User: A proline, with its nonpolar ring, sits in a helix at the site I'm studying. The target is a condensin complex subunit 1 C-terminal domain-containing protein from Candidatus Woesearchaeota, possibly just one domain of it.

Target: MSEIIQKLKGKDRRSLGRSDEVVHDVLNNPSLFPEVFEGMLHDDPIISMRCADALEKITKDHHEILQPYAHRLIEEASQIKQKEVQWHVAQMFSYLILDKEDKTAVKDILFGWIEKSGSNIVKVFSIQTLTEMAAHDSELKKKVVSKLNQFLESKIPSLENRAKKLIKKLNE

Starting minibinder: SRIEEEIREAIEDFTARLAFLLRFYARALAEARESGEDDEIEEALENFRSSLDALFERFEQRIRDILEQ

Modelled complex:
Amino acid sequence: MSEIIQKLKGKDRRSLGRSDEVVHDVLNNPSLFPEVFEGMLHDDPIISMRCADALEKITKDHHEILQPYAHRLIEEASQIKQKEVQWHVAQMFSYLILDKEDKTAVKDILFGWIEKSGSNIVKVFSIQTLTEMAAHDSELKKKVVSKLNQFLESKIPSLENRAKKLIKKLNE
Amino acid sequence: SRIEEEIREAIEDFTARLAFLLRFYARALAEARESGEDDEIEEALENFRSSLDALFERFEQRIRDILEQ
């Protein structure tokens, strides 16, 4: 097991501080990026969750580093059921440049999570990414607006608050 | 003008992202070369091209968005 994955195994609730160390290490040593990506696919839910967190932090400011992994994100990472991984993957989909077929696959994944997930955080990040994809897709925009209106009527504060912000963004 | 300033900001951001990407992949290619594995070298080159293509496409889209506001 690689040294970078070992940094992520700890049981300490403050292991997020070591997540920042992982980000720094990867930005200075690119060969570590594939190791962290594989760690997100790991069977241990703590390793998987913390690798997903590190990947999202790295790629939030460096979208282009994620691009070679687009198909693996769509085909492999999307199969992970753990909610903490799913809400990071949902955000990372928005960091990619996608062709038509890949956009269709991502839309299907994200709408599926909105319908089936028990996690409101997963739903929030899923609809956020769909909203960003809708900026240049009028047909998707219709579906996104319909779902945002459902969130507004949900009586769940996190869904209502995010829907208000995203509707405003779509009208800008 | 505001349009000119927005374009300048987009160019400055693009330049910084490109510089980082080139340093990142220079290191990745050197590491692949040291591995001695031809497959690792080819993969690093493919990843580099994929990342570069994405950077340019995102920059172009940002410029189009500025010009269409």

Expert: That proline is the target's Pro30, which faces the binder's first helix. All structures and binding effects here are inferred by computation, not observed. Replaced residues are the binder's, their contacts are the target's, and each step is compared with the parent sequence, the best design so far.

User: In the first helix, Leu21 rests on Glu64 and Ala28 on Pro30. In the second, Leu55 also meets Glu64. Leu21Lys/Ala28Trp/Leu55Asp: keep or toss?

Expert: Toss; predicted binding worsens greatly. No reliable pose emerges. Charging both leucines may disrupt packing, but the tryptophan could also be responsible.

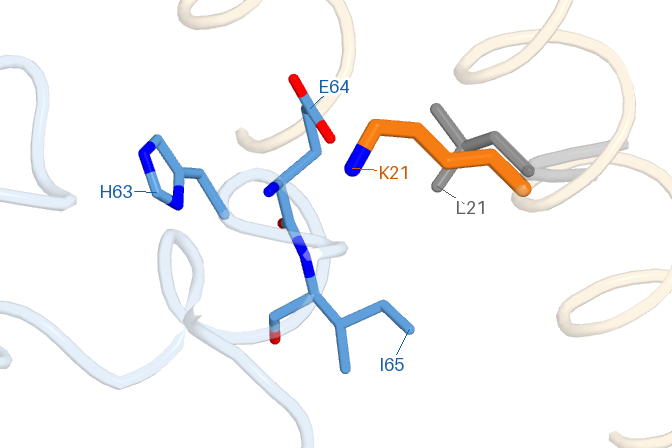
Leu21Lys overlaid on the parent pose near His63, Glu64 and Ile65, with the old side chain gray, the new one orange and target residues blue. The close-ups each come from a single predicted structure, whose polar contacts are dashed; the discussion ignores those that don't recur across predictions.

User: Tyr25, in the first helix, grazes Pro68, and Ala28 contacts Pro30. Could Tyr25Arg/Ala28Ser cost the binder some grip?

Expert: Yes, the modelled grip loosens. Arg25 hydrogen-bonds to Ile65's backbone, but Ser28 hardly reaches Pro30. A polar hydroxyl probably suits that ring poorly.

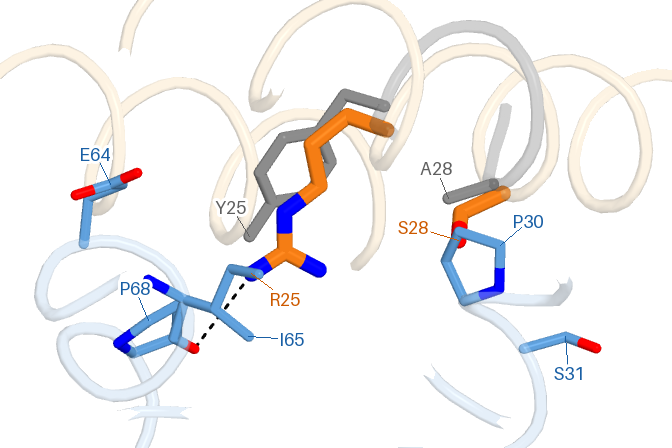
Tyr25Arg/Ala28Ser with target Pro30, Ile65 and Pro68.

User: Phe24, in the first helix, covers Pro30 and Ile65. Leu55 meets Glu64, and Gln61, in the second, hydrogen-bonds to His136. Does Phe24Val/Leu55Gly/Gln61Tyr at least match the parent sequence?

Expert: No, it is predicted to fall far short, with no dependable pose. Valine and glycine remove nonpolar bulk, and glycine may also destabilize the helix.

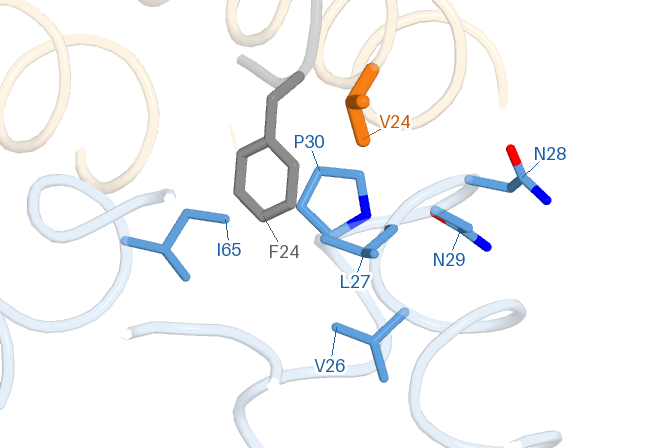
Phe24Val near target Leu27, Pro30 and Ile65.

User: Phe24 lies on Pro30 and Ile65, while Asp65, late in the second helix, hydrogen-bonds to His136. How's binding affected by Phe24Met/Asp65His?

Expert: Very negatively, in the prediction. Met24 retains those partners, but His65 finds no stable contact, and the binder's Ala28 and Glu31 lose interactions. Flexible methionine may anchor the first helix less firmly than a ring.

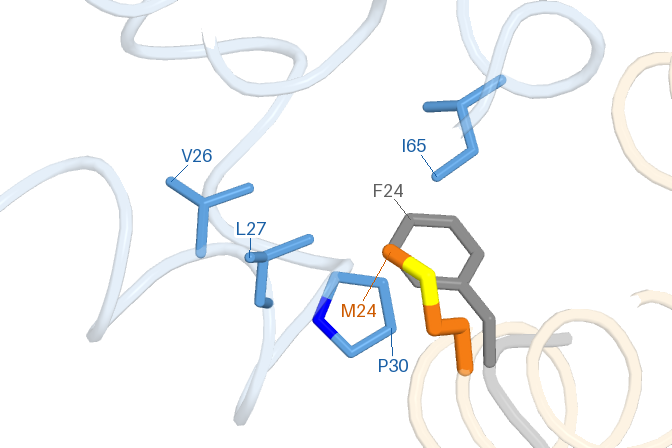
Phe24Met with target Pro30 and Ile65.

User: Leu21 touches Glu64, Glu31 in the first helix hydrogen-bonds to Ser31, and Asn47 in the second contacts Pro68. Does Leu21Asp/Glu31Gln/Asn47Pro strengthen the hold?

Expert: No, computed binding gets much weaker, and the pose is uncertain. Aspartate may repel Glu64, and proline may distort the second helix.

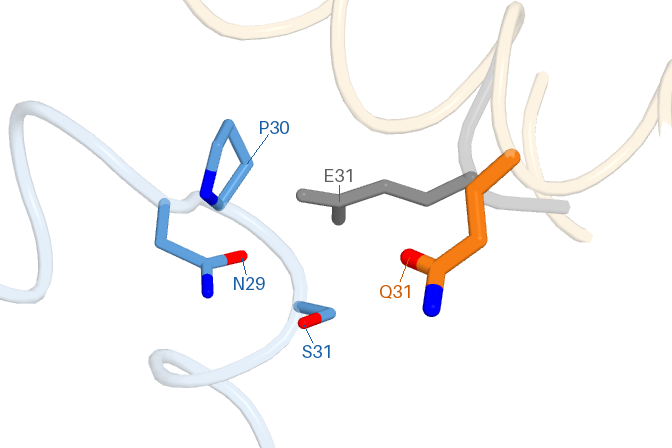
Glu31Gln overlaid on the parent pose near target Pro30 and Ser31.

User: Ala28 touches Pro30. In the second helix, Asp38 has no lasting contact and Ser50 touches Pro68. True or false: Ala28Met/Asp38Thr/Ser50Thr would cost some binding.

Expert: False; it gains predicted binding and becomes the parent sequence. Met28 lies against Pro30, Thr50 reaches Gln67 as well as Pro68, and Thr38 stays off the target. Extra nonpolar surface beside the prolines plausibly helps, though no replacement is isolated.

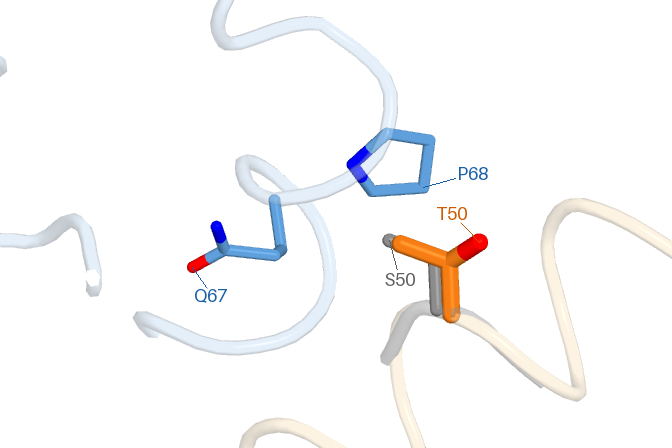
Ser50Thr with target Gln67 and Pro68.

User: Phe24 now touches Pro30, Phe33 and Ile65, Met28 touches Pro30, and Ala54 in the second helix meets Gln67. Keep or toss Phe24Val/Met28Phe/Ala54Tyr?

Expert: Toss; expected binding drops sharply. Val24 loses Phe33, while Phe28 adds Ser31 and Pro34. Tyr54 hydrogen-bonds to His63 and Tyr95's backbone, contacts the binder's Arg58 gives up. The tyrosine may be displacing that arginine.

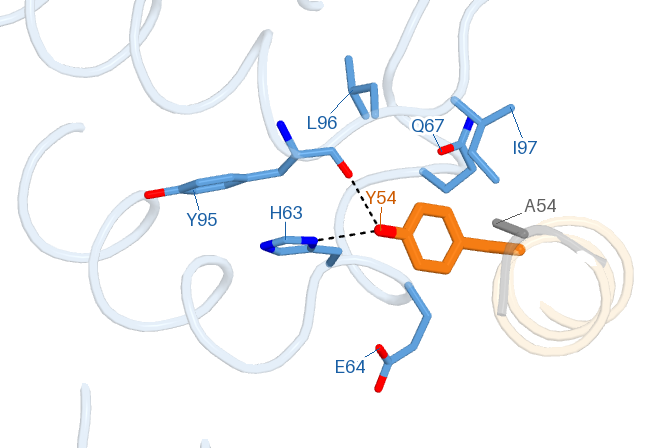
Ala54Tyr with target His63, Gln67, Tyr95 and Ile97.

User: Phe20, in the first helix, contacts Leu27 and His62. Arg58, in the second, lies along His63 and Ile97, pairs with Glu64 and hydrogen-bonds to Tyr95's backbone. Could Phe20Leu/Arg58Leu loosen the grip?

Expert: Yes, the predicted grip loosens greatly. Leu20 keeps only His62, and Leu58 merely brushes the target. Leucine seems too short at both positions and cannot supply arginine's polar bonds.

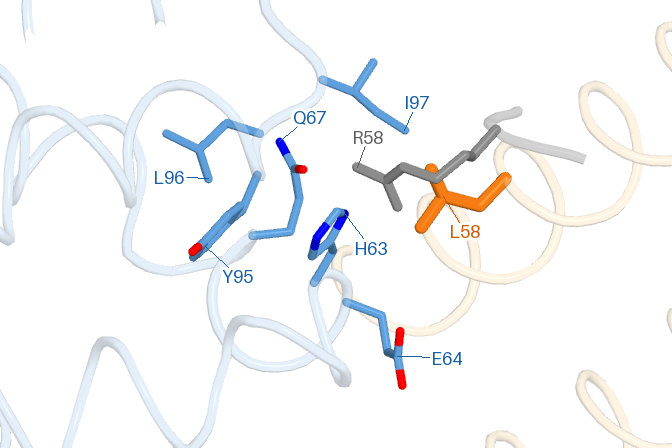
Arg58Leu near target His63, Glu64, Tyr95 and Ile97.

User: Phe24 spans Pro30, Phe33 and Ile65, Leu55 meets Glu64, and Gln61 now only skims His136. I need something as good as the parent sequence. Does Phe24Ile/Leu55Ile/Gln61Leu clear that bar?

Expert: No, it misses by a wide margin in the models. Ile55 keeps Glu64, Leu61 has no steady partner, and Ile24 loses Phe33. Being nonpolar is apparently not enough at position 24.

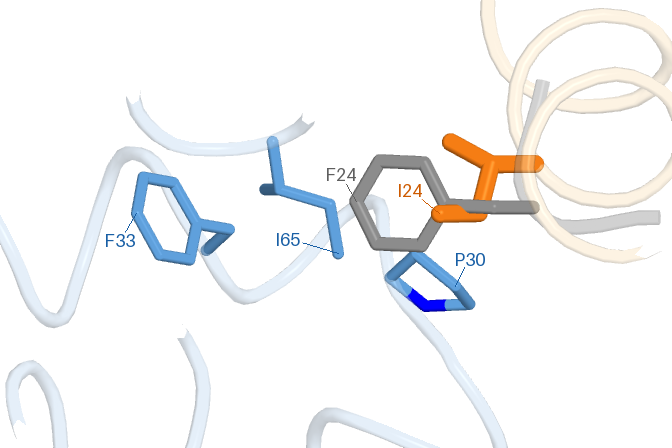
Phe24Ile with target Pro30, Phe33 and Ile65.

User: Asn47 rests on Pro68 and Leu55 on Glu64. What does Asn47Met/Leu55Tyr do to binding?

Expert: It lowers predicted binding. Met47 adds Tyr69 and Tyr55 still meets Glu64, so the contacts don't explain the decline.

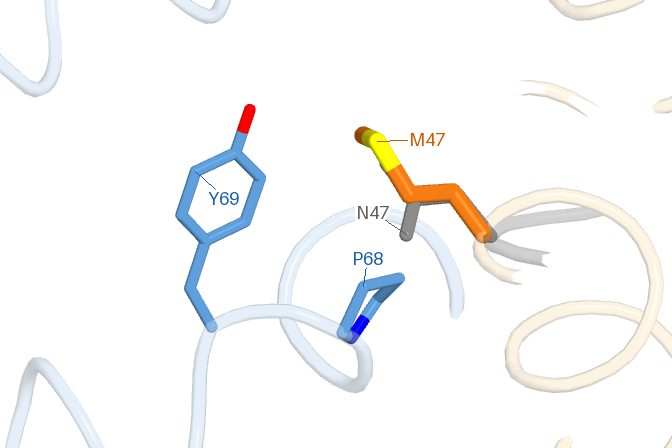
Asn47Met with target Pro68 and Tyr69.

User: Leu21 lightly touches Glu64 and Ile65, Phe24 covers Pro30, Phe33 and Ile65, and Gln61 skims His136. Does Leu21Glu/Phe24Leu/Gln61Ile strengthen binding?

Expert: No, modelled binding is far weaker, without a trustworthy pose. Losing the ring and putting an acid near Glu64 are both plausible causes.

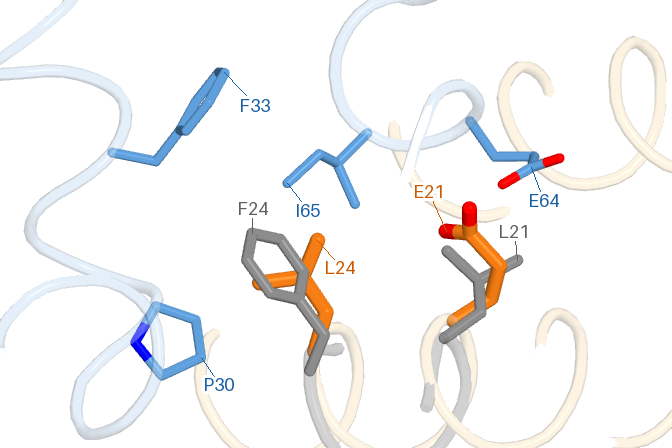
Phe24Leu/Leu21Glu overlaid on the parent pose near target Pro30, Phe33, Glu64 and Ile65.

User: Asn47 contacts Pro68, and Asp65 now just grazes His136. True or false: Asn47Gln/Asp65Tyr would sacrifice some binding.

Expert: False; predicted binding is about the same, and the parent sequence stays. Gln47 keeps Pro68 and hydrogen-bonds to Tyr69, while Tyr65 has no lasting contact. Both positions may be tolerant, or their effects may cancel.

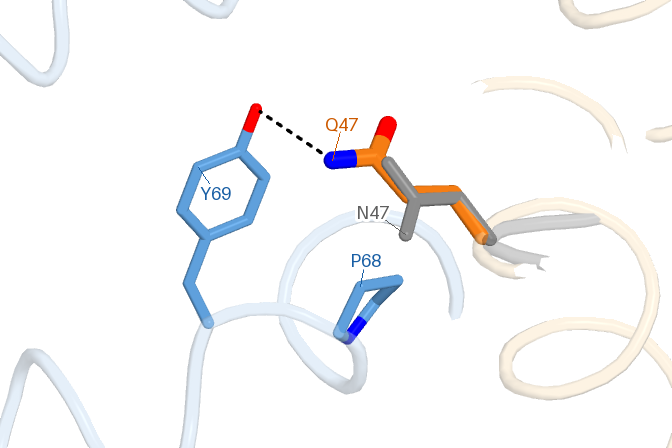
Asn47Gln with target Pro68 and Tyr69.

User: Phe20 sits against Leu27 and His62, and Glu31 against Ser31. Phe20Asn/Glu31Asp: keep or toss?

Expert: Toss; computed binding worsens. Asp31 hydrogen-bonds to Ser31, but Asn20 loses Leu27 and scarcely meets His62. That patch probably needs a large nonpolar partner.

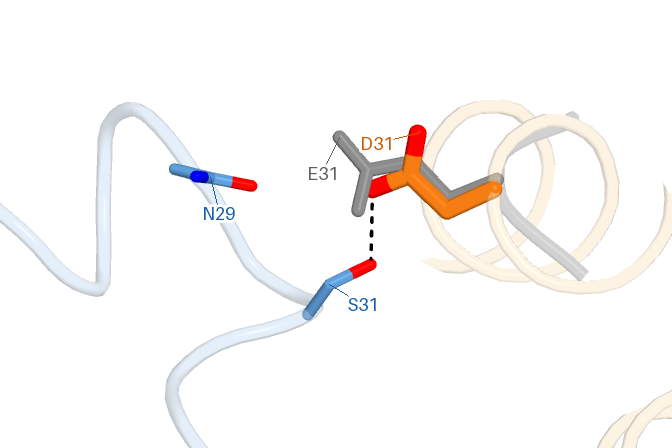
Glu31Asp with target Asn29 and Ser31.

User: In the first helix, Arg17 hydrogen-bonds to Asp61's backbone, while Arg27 bonds to Asn28's backbone and leans on Pro30. Could Arg17Ala/Arg27Lys cost some grip?

Expert: No, the predicted grip tightens, making this the parent sequence. Ala17 just brushes Glu64, Lys27 keeps Pro30, and both hydrogen bonds disappear. The contacts don't explain the gain, though alanine does favor helices.

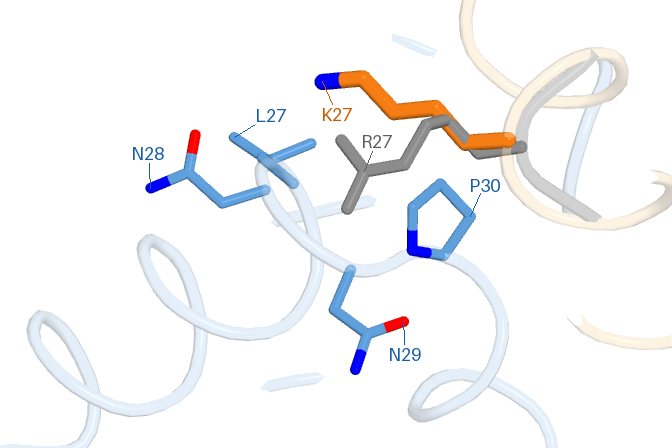
Arg27Lys with target Asn28 and Pro30.

User: Lys27 leans on Pro30. Ser51, in the second helix, nestles against Glu64 and hydrogen-bonds to its backbone. Is Lys27Glu/Ser51Asp at least as good as the parent sequence?

Expert: No, it is expected to fall far short. The binder adopts another pose, with Glu27 pairing with Lys57, and Asp51 with Lys83 beside Trp87. Repulsion from Glu64 may disfavor the original placement.

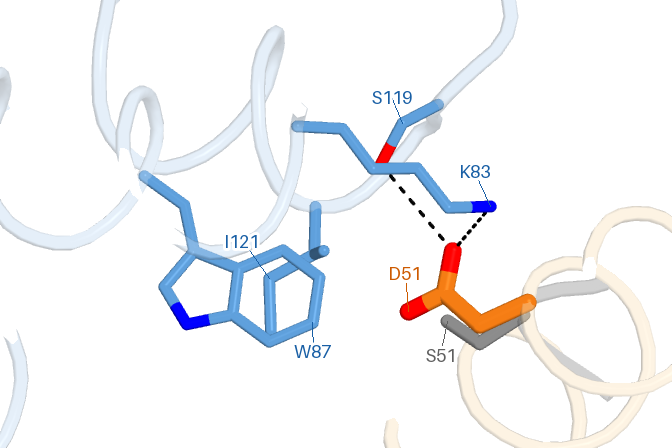
Ser51Asp near target Lys83 and Trp87, with the old binder overlaid on the new pose.

User: Ala54 meets Gln67, while Arg58 contacts His63, Ile97 and Tyr95's backbone. How does binding respond to Ala54Arg/Arg58Leu?

Expert: Very badly, by prediction. Arg54 takes over those partners and Leu58 only grazes Ile97. Similar contacts made from a helical turn away seem a poor substitute, perhaps because the geometry differs.

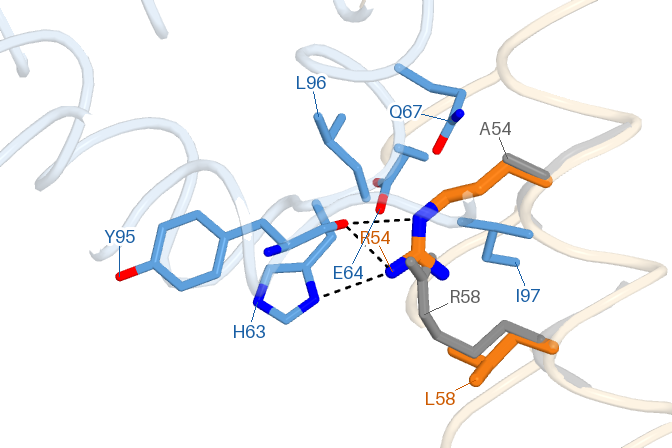
Ala54Arg/Arg58Leu with target His63, Gln67, Tyr95 and Ile97.

User: Phe24 covers Pro30, Phe33 and Ile65, Arg58 holds His63, Tyr95 and Ile97, and Asp65 grazes His136. Does Phe24Tyr/Arg58Glu/Asp65Ser strengthen the hold?

Expert: No, predicted binding gets much weaker and the pose changes. Glu58 pairs with Lys83 and bonds to Ser119 and Asn120, Tyr24 makes only glancing contacts, and Ser65 no steady ones. Reversing the charge near Glu64 and adding a hydroxyl at a nonpolar patch could each upset the original fit.

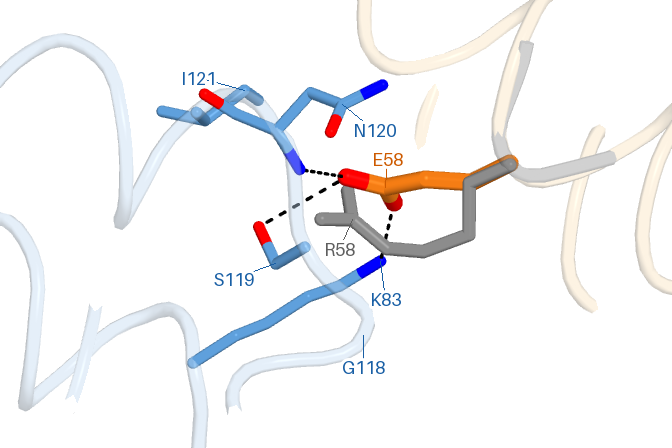
Arg58Glu near target Lys83, Ser119 and Asn120, with the old binder overlaid on the new pose.

User: Which design comes out best, and what does this target want?

Expert: The best carries Arg17Ala/Arg27Lys/Ala28Met/Asp38Thr/Ser50Thr. It is predicted to bind better than the start, with a confidently modelled interface.

Final binder: SRIEEEIREAIEDFTAALAFLLRFYAKMLAEARESGETDEIEEALENFRTSLDALFERFEQRIRDILEQ

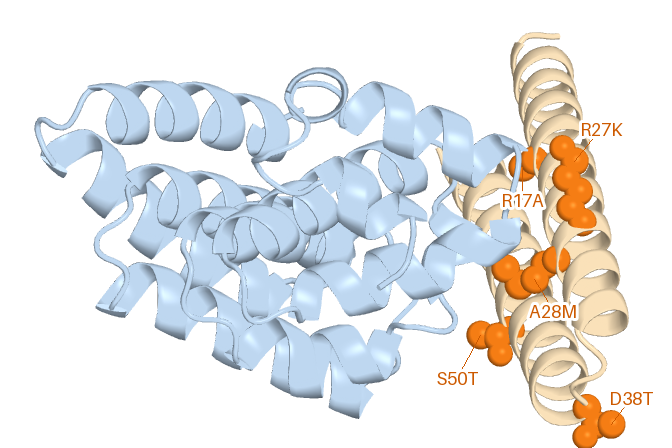
The whole final complex, with the target pale blue, the binder pale orange and side chains that differ from the start as orange spheres.

The replacements come in groups, so individual roles are inferences. On the binder's first helix, the predictions favor phenylalanine at 24 over the target's Pro30, Phe33 and Ile65, and at 20 against Leu27 and His62. Lys27 and Met28 add packing around Pro30.

On the second helix, they favor arginine at 58, long enough to lie along the target's His63 and Ile97 and able to bond to Tyr95's backbone. Small residues, Thr50, Ser51 and Ala54, suit the close approach to the target's Glu64, Gln67 and Pro68, while the binder's Leu21 and Leu55 are best retained.

The predictions argue against replacing either phenylalanine or Arg58, putting acids near the target's Glu64, enlarging binder position 54, or placing proline or glycine within the second helix.